A binder for this site on an anti-sigma factor from Psychroflexus had to satisfy two kinds of chemistry side by side. A loop presented methionine, leucine and serine, offering both nonpolar surface and hydrogen-bonding groups, while the neighbouring strands displayed a tyrosine among acidic and basic side chains. Covering such a surface displaces water, and polar groups that lose water generally need new partners.

Target sequence: MKPHYILFIFSLLLFTSCSNTVEFPVSDIIPAAEAKAVVMKDNNENYQIKLEIDNLTEPNRLNPPKKYYVFWAETEHGSQNLGQIKVREAMLSSKKYAELETSTPHKPLRLVISAENEVDKASPGTFTVLEANVEY

Starting binder, a 69-residue minibinder: SERLRKIRDKLKEEFPKEYRRIKKKIKKYVKKHGRLTEEQRIELFEKLSKQYSNPSVQDLIYILVEEGQ

Predicted starting complex, target first:
């Protein structure tokens, strides 16, 4: 192995972050949607979560129709409501998408996106549209 | 067109840092290559769109590349 490859490999290790990328499997309910998240533990023992979803249809177009998408983390301490996911539309391309940055003091084990008629719930209902485990 | 300028101005207000960075990158590219061909504008749009995943920011890239110079 050449010496410059050893130095390059070592440099890559120095740039690895303490973040975890979450790729959501394709949803049978909203198969055009492409979702991913990044989970990163901060210096204050909080978990920062950035969610990005492309091709996210409005919740009122689901069957049955719903009013909201809600983001959840499943943790050792139960489900944590991370807030409403709002569908946005790009002004020129008309692409529908969502982004959400949020945090929780509890380690996320699974990320869940549900369709709901209320935002302020203690736990998700039965209408899950996207879900993925967080691999640490 | 006036519609594109209105959209650009709203996107500049919402994404001011991205606007400045994207405009600087486009100016450098145009300075290096001169007036861009259609193929060069497509290539520049694709290159910049890889750096910005937000679809609204990608709309801004498209407008700024088309305004290019």

All structures and binding outcomes described here were computed, and none was measured. In the starting model, binder helices 1 and 4 lay against the target loop carrying M91, L92 and S93, while the start of helix 4 and the loop preceding it met the target strands. Each round altered the current lead, the best design up to that point, and was judged against it. All changes refer to the binder.

Round 1 introduced F15W/K25Q/I26V, in the loop after helix 1 and in helix 2, where none of the old residues had a persistent contact with the target. With these changes, affinity was predicted to increase, and the variant became the lead. W15 grazed target R88 and Y97, Q25 and V26 made no lasting contact, and binder S56 newly rested against Y97. The larger indole may have extended the edge of the interface, but its share could not be separated from that of the other changes.

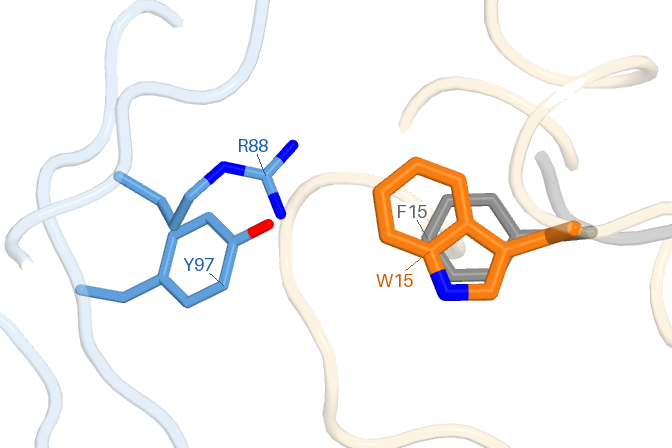
F15W near target R88 and Y97, with the old side chain in gray, the new one in orange and target residues in blue. Throughout, dashed lines are the polar contacts of just the one model drawn; the text goes by what most predictions agree on, which may be fewer bonds.

Round 2 tested N54M in the loop before helix 4, where the asparagine lay against target Y97 and E99 and hydrogen-bonded to both. The binder with N54M was predicted to underperform the current lead by a wide margin and was set aside. It could not be placed reliably on the target. Methionine lacks the amide that donates hydrogen bonds, so the E99 carboxylate plausibly lost a partner.

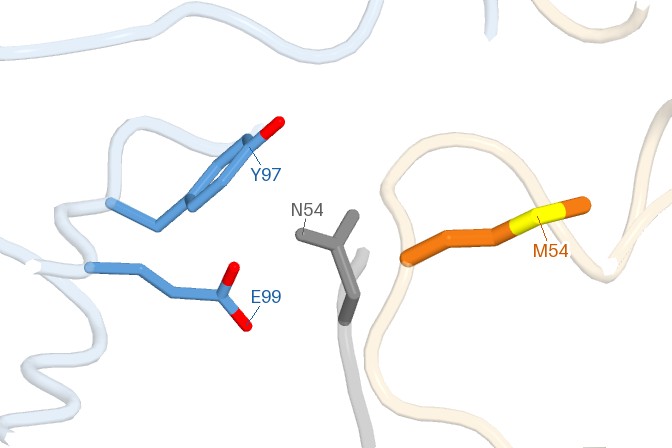
N54M overlaid on the lead's pose, with target Y97 and E99.

Round 3 made I42E in helix 3, at a residue with no regular target contact. Bearing this substitution, the binder was predicted to bind more strongly, and it became the lead. E42 also stayed clear of the target. Elsewhere, binder N54 lost its hydrogen bond to target Y97 and binder S56 its packing against that ring, suggesting that both were dispensable. The contacts did not explain the gain.

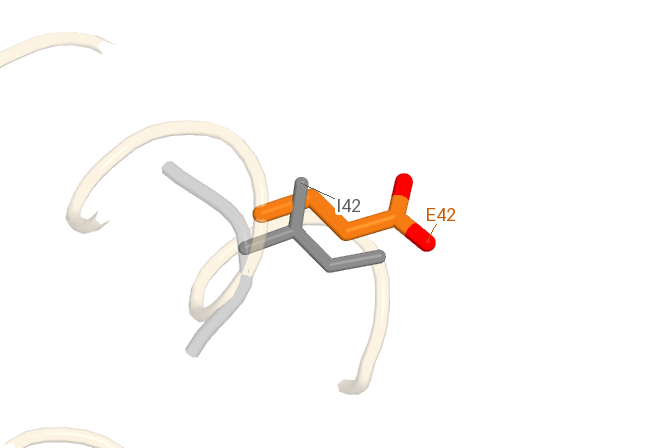
I42E, with no target residue near enough to be drawn.

Round 4 examined D59T in helix 4. The aspartate hydrogen-bonded to the backbone of target M91, L92 and S93, bonded to the S93 side chain as well, and lay against L92. Introducing D59T sharply decreased predicted affinity, and the lead was kept. No dependable bound arrangement emerged. A carboxylate can accept hydrogen bonds from several loop NH groups at once, which the short, neutral threonine probably could not reproduce.

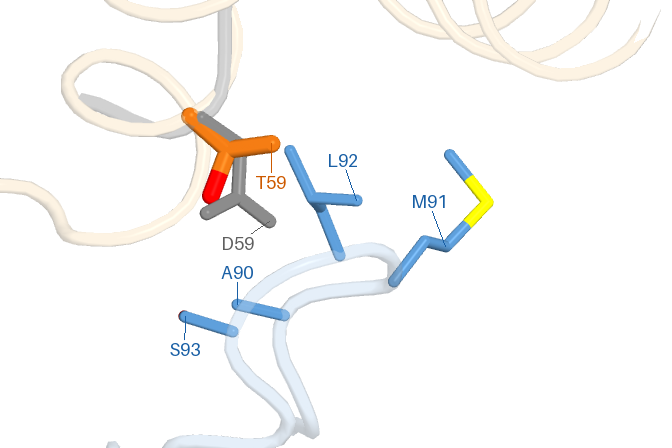
D59T overlaid on the lead's pose, with target A90, M91, L92 and S93.

Round 5 brought P55R to the start of helix 4, where the proline nestled against target K95 and Y97. In the prediction, P55R left the binder binding far less tightly, and it was dropped. The model was unsure where the variant sat. Proline suits the first turn of a helix and offers a compact nonpolar ring to an aromatic neighbour; arginine likely gave up that fit while bringing positive charge close to K95.

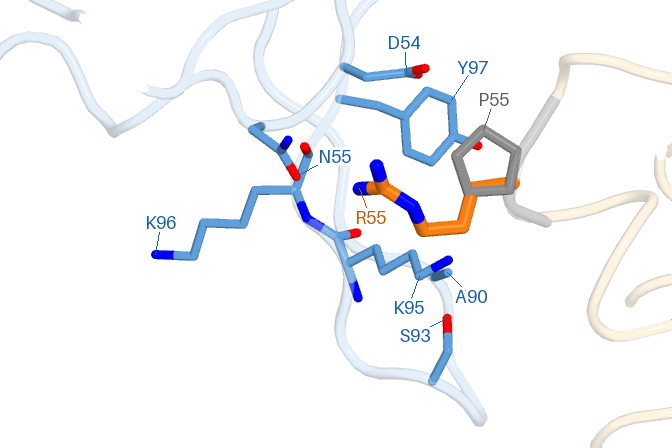
P55R overlaid on the lead's pose, with target D54, A90, S93, K95 and Y97 among the residues drawn.

Round 6 combined E14H/S53D/D59E. Binder E14 in helix 1 formed a salt bridge with target R88, the loop residue S53 hydrogen-bonded to target E52, and D59 held the target loop. With this set, affinity was expected to fall steeply, so the lead stood. The binding geometry was uncertain. Histidine would weaken the charge pairing, D53 would face another acid, and E59 would reach farther than aspartate, but no single cause was isolated.

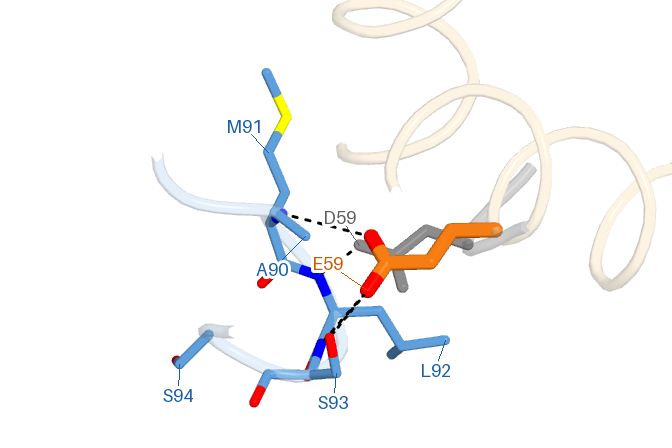
D59E beside target A90, M91, L92, S93 and S94.

Round 7 applied R3I/I7V/L11I/N54Y. In helix 1, I7 lay against target M91, L11 brushed it, and R3 brushed both M91 and L92; N54 met target Y97 and hydrogen-bonded to E99. This binder fell far short of the current lead in predicted binding and was discarded. V7 contacted M91 and L92, and Y54 spread over target E52, Y97 and E99 without the hydrogen bond. I3 and I11 made no lasting contact, and binder Y62 lost its hold on L92. Extra packing at position 54 apparently did not make up for the combined losses.

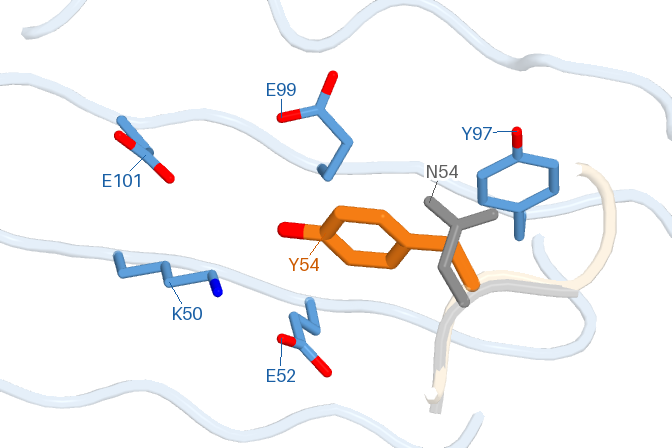
N54Y with target K50, E52, Y97, E99 and E101.

Round 8 introduced K10E/E14K/S56E. Binder K10 leaned on target M91, E14 paired with target R88, and S56 in helix 4 hydrogen-bonded to target Y97. Bearing these substitutions, the binder was computed to bind much less strongly and was not retained. Its position on the target was unresolved. Lysine at 14 would turn attraction to R88 into repulsion, although the two new glutamates may also have contributed.

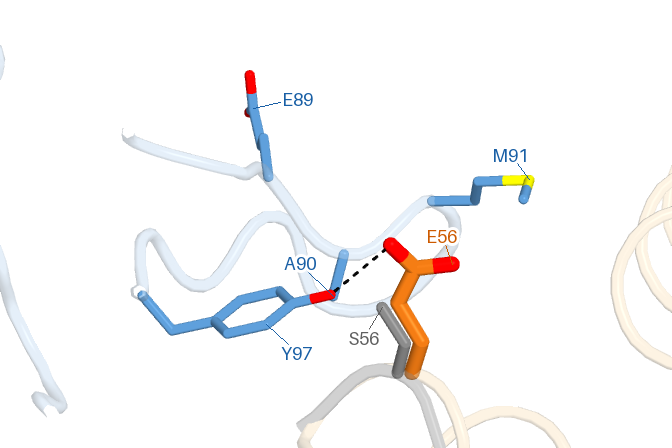
S56E with target E89, A90, M91 and Y97.

Round 9 tested D59Q alone, replacing the aspartate that bonded to the target loop from M91 to S93. Introducing it greatly decreased predicted affinity, and the lead was unchanged. No trustworthy complex was obtained. Glutamine can hydrogen-bond but is longer and uncharged; together with the threonine result, this suggested that polarity alone was insufficient here.

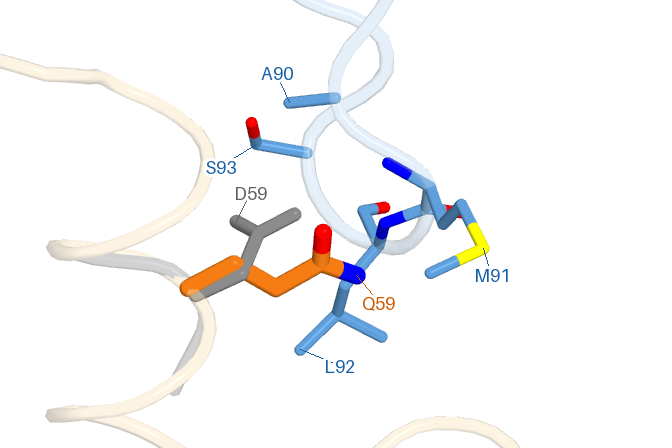
D59Q overlaid on the lead's pose, with target A90, M91, L92 and S93.

Round 10 made R3F/N54Y/S56Y/Q58L. Binder R3 lightly touched target M91 and L92, and Q58 in helix 4 lightly touched target K95, while N54 and S56 hydrogen-bonded to target E99 and Y97, respectively. These changes were predicted to leave the binder far more loosely bound and were abandoned. The variant had no well-defined placement. Two tyrosines in place of small polar residues may have crowded the strand surface, though neither was tested alone.

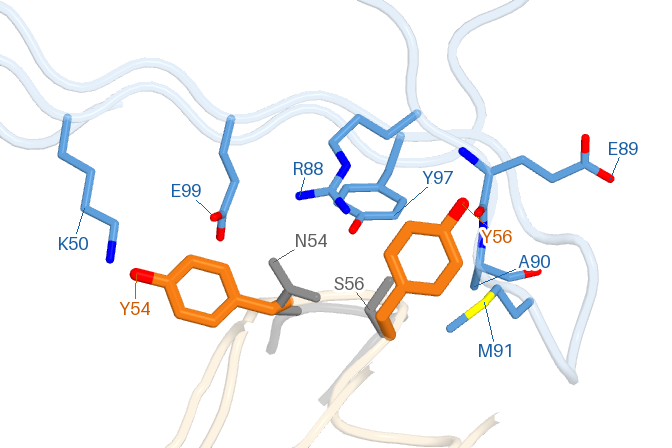
S56Y and N54Y overlaid on the lead's pose, with target R88, A90, M91, Y97 and E99 among the residues drawn.

Round 11 combined S53Y/P55L/S56W/I63F. The binder serines hydrogen-bonded to target E52 and Y97, P55 sat against target K95 and Y97, and I63 in helix 4 met target L92. With all four changes, affinity was expected to drop heavily, and the lead remained. The model could not settle on a binding mode. Every replacement was larger, so crowding and the loss of the serine hydrogen bonds were both plausible causes.

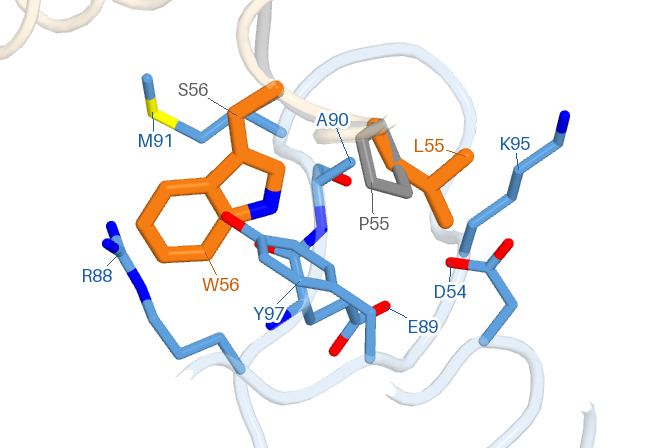
S56W and P55L overlaid on the lead's pose, with target R88, A90, M91, K95 and Y97 among the residues drawn.

Round 12 applied E14S/S53I/N54L/D59N, at binder residues that made polar contacts with target R88, E52, E99 and the M91 to S93 loop, respectively. The resulting binder trailed the current lead badly in predicted affinity and was set aside. It could not be positioned with confidence, probably because so much polar complementarity was removed at once. Asparagine keeps the shape of aspartate without its charge, but this round could not show whether that difference alone mattered.

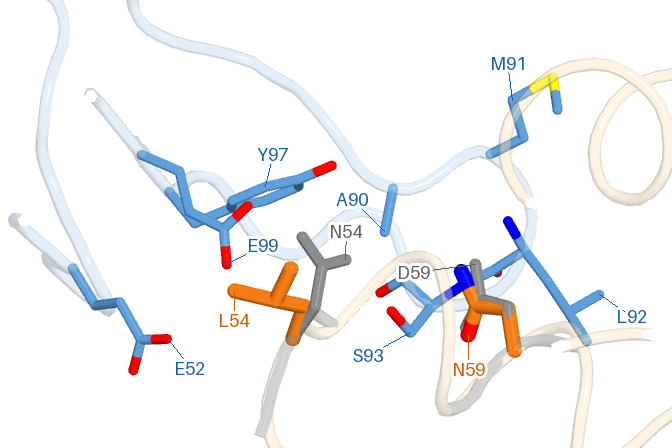
D59N and N54L overlaid on the lead's pose, with target E52, M91, L92, S93, Y97 and E99 among the residues drawn.

Round 13 introduced I7V/K10R/E14P/D59E. Binder I7 and K10 lay against target M91, E14 paired with target R88, and D59 bonded to the target loop. Bearing this set, the binder was predicted to bind far less strongly and was not kept. Its bound orientation was doubtful. Proline would remove the salt bridge and could distort helix 1, and the longer acid at 59 might overshoot the loop; their effects remained entangled with the other changes.

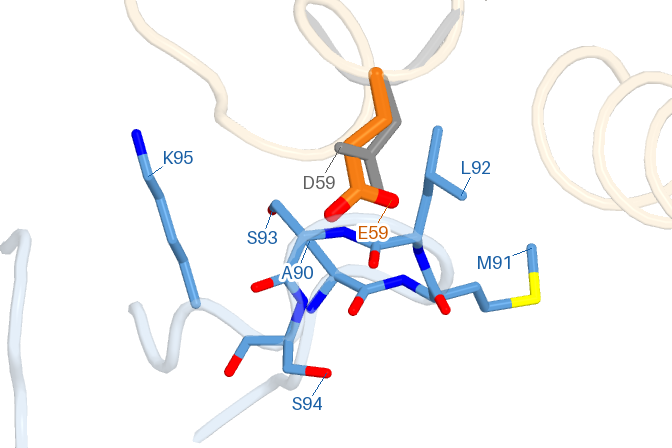
D59E overlaid on the lead's pose, with target A90 through K95.

Round 14 tested K10I/Q58K/Y62F. Binder K10 rested on target M91, Q58 skimmed target K95, and Y62 in helix 4 covered target L92. Introducing these changes left predicted affinity about the same, and the lead was retained. I10 and F62 preserved the contacts with M91 and L92, while K58 made no lasting contact. The nonpolar parts of residues 10 and 62 therefore seemed to matter more than the lysine charge or tyrosine hydroxyl.

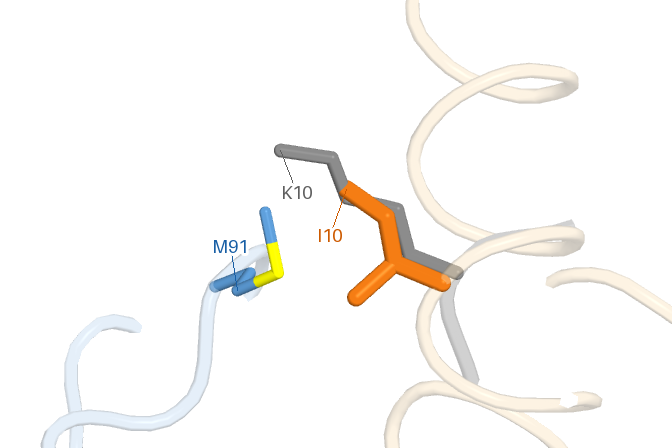
K10I beside target M91.

Round 15 made K6E/K10I/K47L/V65I. Only K10 had a regular target contact, with M91; the others lay in helices 1, 3 and 4. In the prediction, these changes left the binder binding more tightly, and the variant became the lead. I10 again met M91, while E6, L47 and I65 stayed off the interface. Isoleucine is a natural partner for methionine, but K10I had also been present in the even result of round 14, so it could not be given the credit. Effects on the binder's fold or net charge were possible, but the contacts offered no explanation.

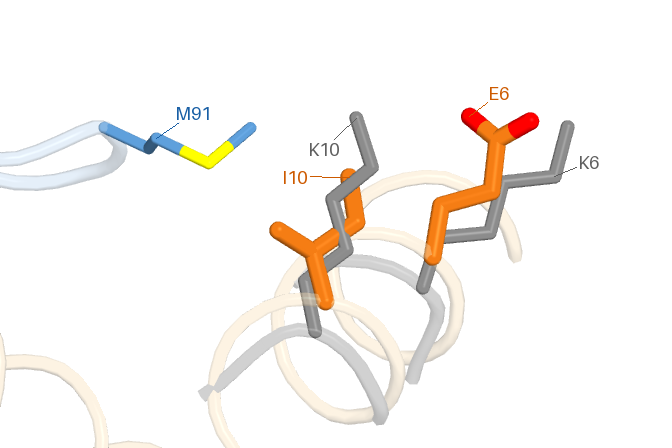
K10I and K6E, shown with target M91.

Round 16 combined Q25R/S56N/G68A. Binder S56 hydrogen-bonded to target Y97, whereas Q25 in helix 2 and G68 near the C terminus had no persistent contact. With these changes, affinity was expected to stay roughly level, and they were not carried forward. N56 kept the bond to Y97, added one to the target M91 backbone and lay against target A90; R25 and A68 remained uninvolved. Binder L11 and D59 also gained packing with target M91 and S93, respectively. A small amide apparently fitted at 56, although the added contacts brought no clear benefit.

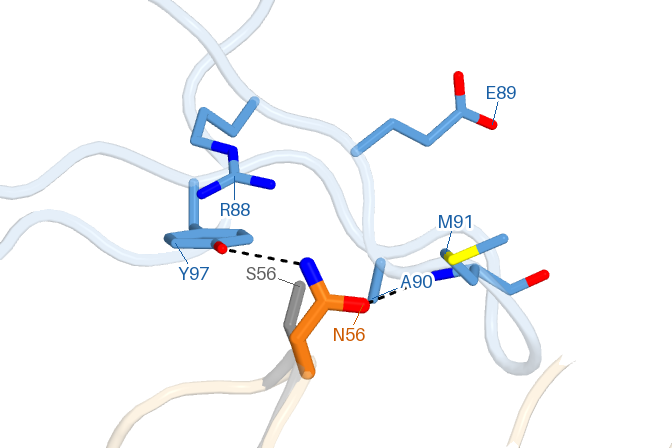
S56N with target R88, E89, A90, M91 and Y97.

Round 17 applied I7L/P55L/S56T/Q58W. Binder I7 contacted target M91, P55 sat against target K95 and Y97, S56 bonded to Y97, and Q58 grazed K95. This binder was predicted to underperform the current lead greatly and was discarded. No reliable placement was found. Loss of the proline was a likely contributor, given round 5, but the branched threonine or bulky tryptophan could also have disturbed the start of helix 4.

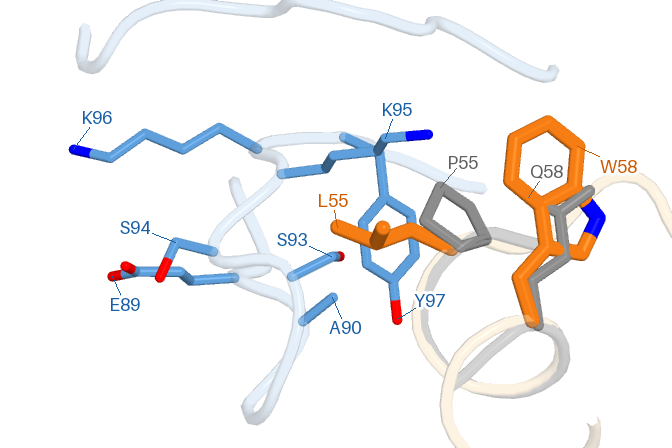
P55L and Q58W overlaid on the lead's pose, with target A90, S93, K95 and Y97 among the residues drawn.

Round 18 introduced L4Y/W15Y/P55I/I63V. Binder L4 lay against target L92 and I63 brushed it, W15 grazed target R88 and Y97, and P55 met target K95 and Y97. Bearing these substitutions, the binder was computed to bind much less strongly, and the lead was kept. The complex was again poorly defined. The result was consistent with a need for proline at 55, although altered packing around L92 could not be excluded.

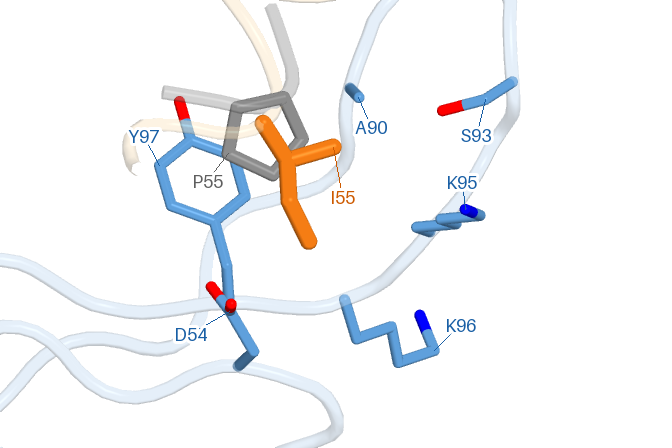
P55I with target D54, A90, S93, K95, K96 and Y97.

The best design overall was that of round 15, carrying K6E/K10I/F15W/K25Q/I26V/I42E/K47L/V65I. It was predicted to bind far better than the starting binder, with a confidently modelled interface.

Final binder: SERLREIRDILKEEWPKEYRRIKKQVKKYVKKHGRLTEEQREELFELLSKQYSNPSVQDLIYILIEEGQ

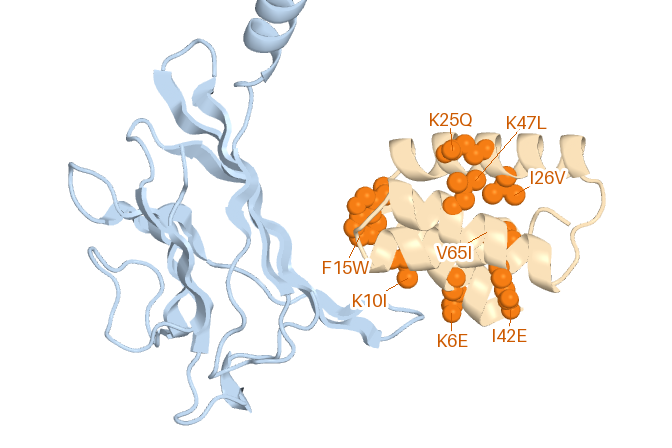
The final complex, with the target in pale blue, the binder in pale orange and side chains that differ from the start as orange spheres.

The predictions favored a binder that met this target with short, closely fitted side chains at the centre and nonpolar ones around the loop. The strongest evidence, from single changes, supported aspartate at 59 for the backbone of target M91 to S93, proline at 55 against target K95 and Y97, and asparagine at 54 for target E99. An acid at 14 opposite target R88 and serine at 53 opposite target E52 completed the polar contacts, although these were varied only in combination. Position 56 accommodated serine or asparagine for bonding to target Y97. Binder I7 and I10 covered target M91, while L4 and an aromatic ring at 62, tyrosine or phenylalanine, covered target L92.

The predictions disfavored replacing D59, P55 or N54, and combinations that added bulk across positions 53 to 56 or removed the acid at 14. The predicted gains all came from rounds that preserved this core and mostly changed residues outside the interface, for reasons the contacts left largely unexplained.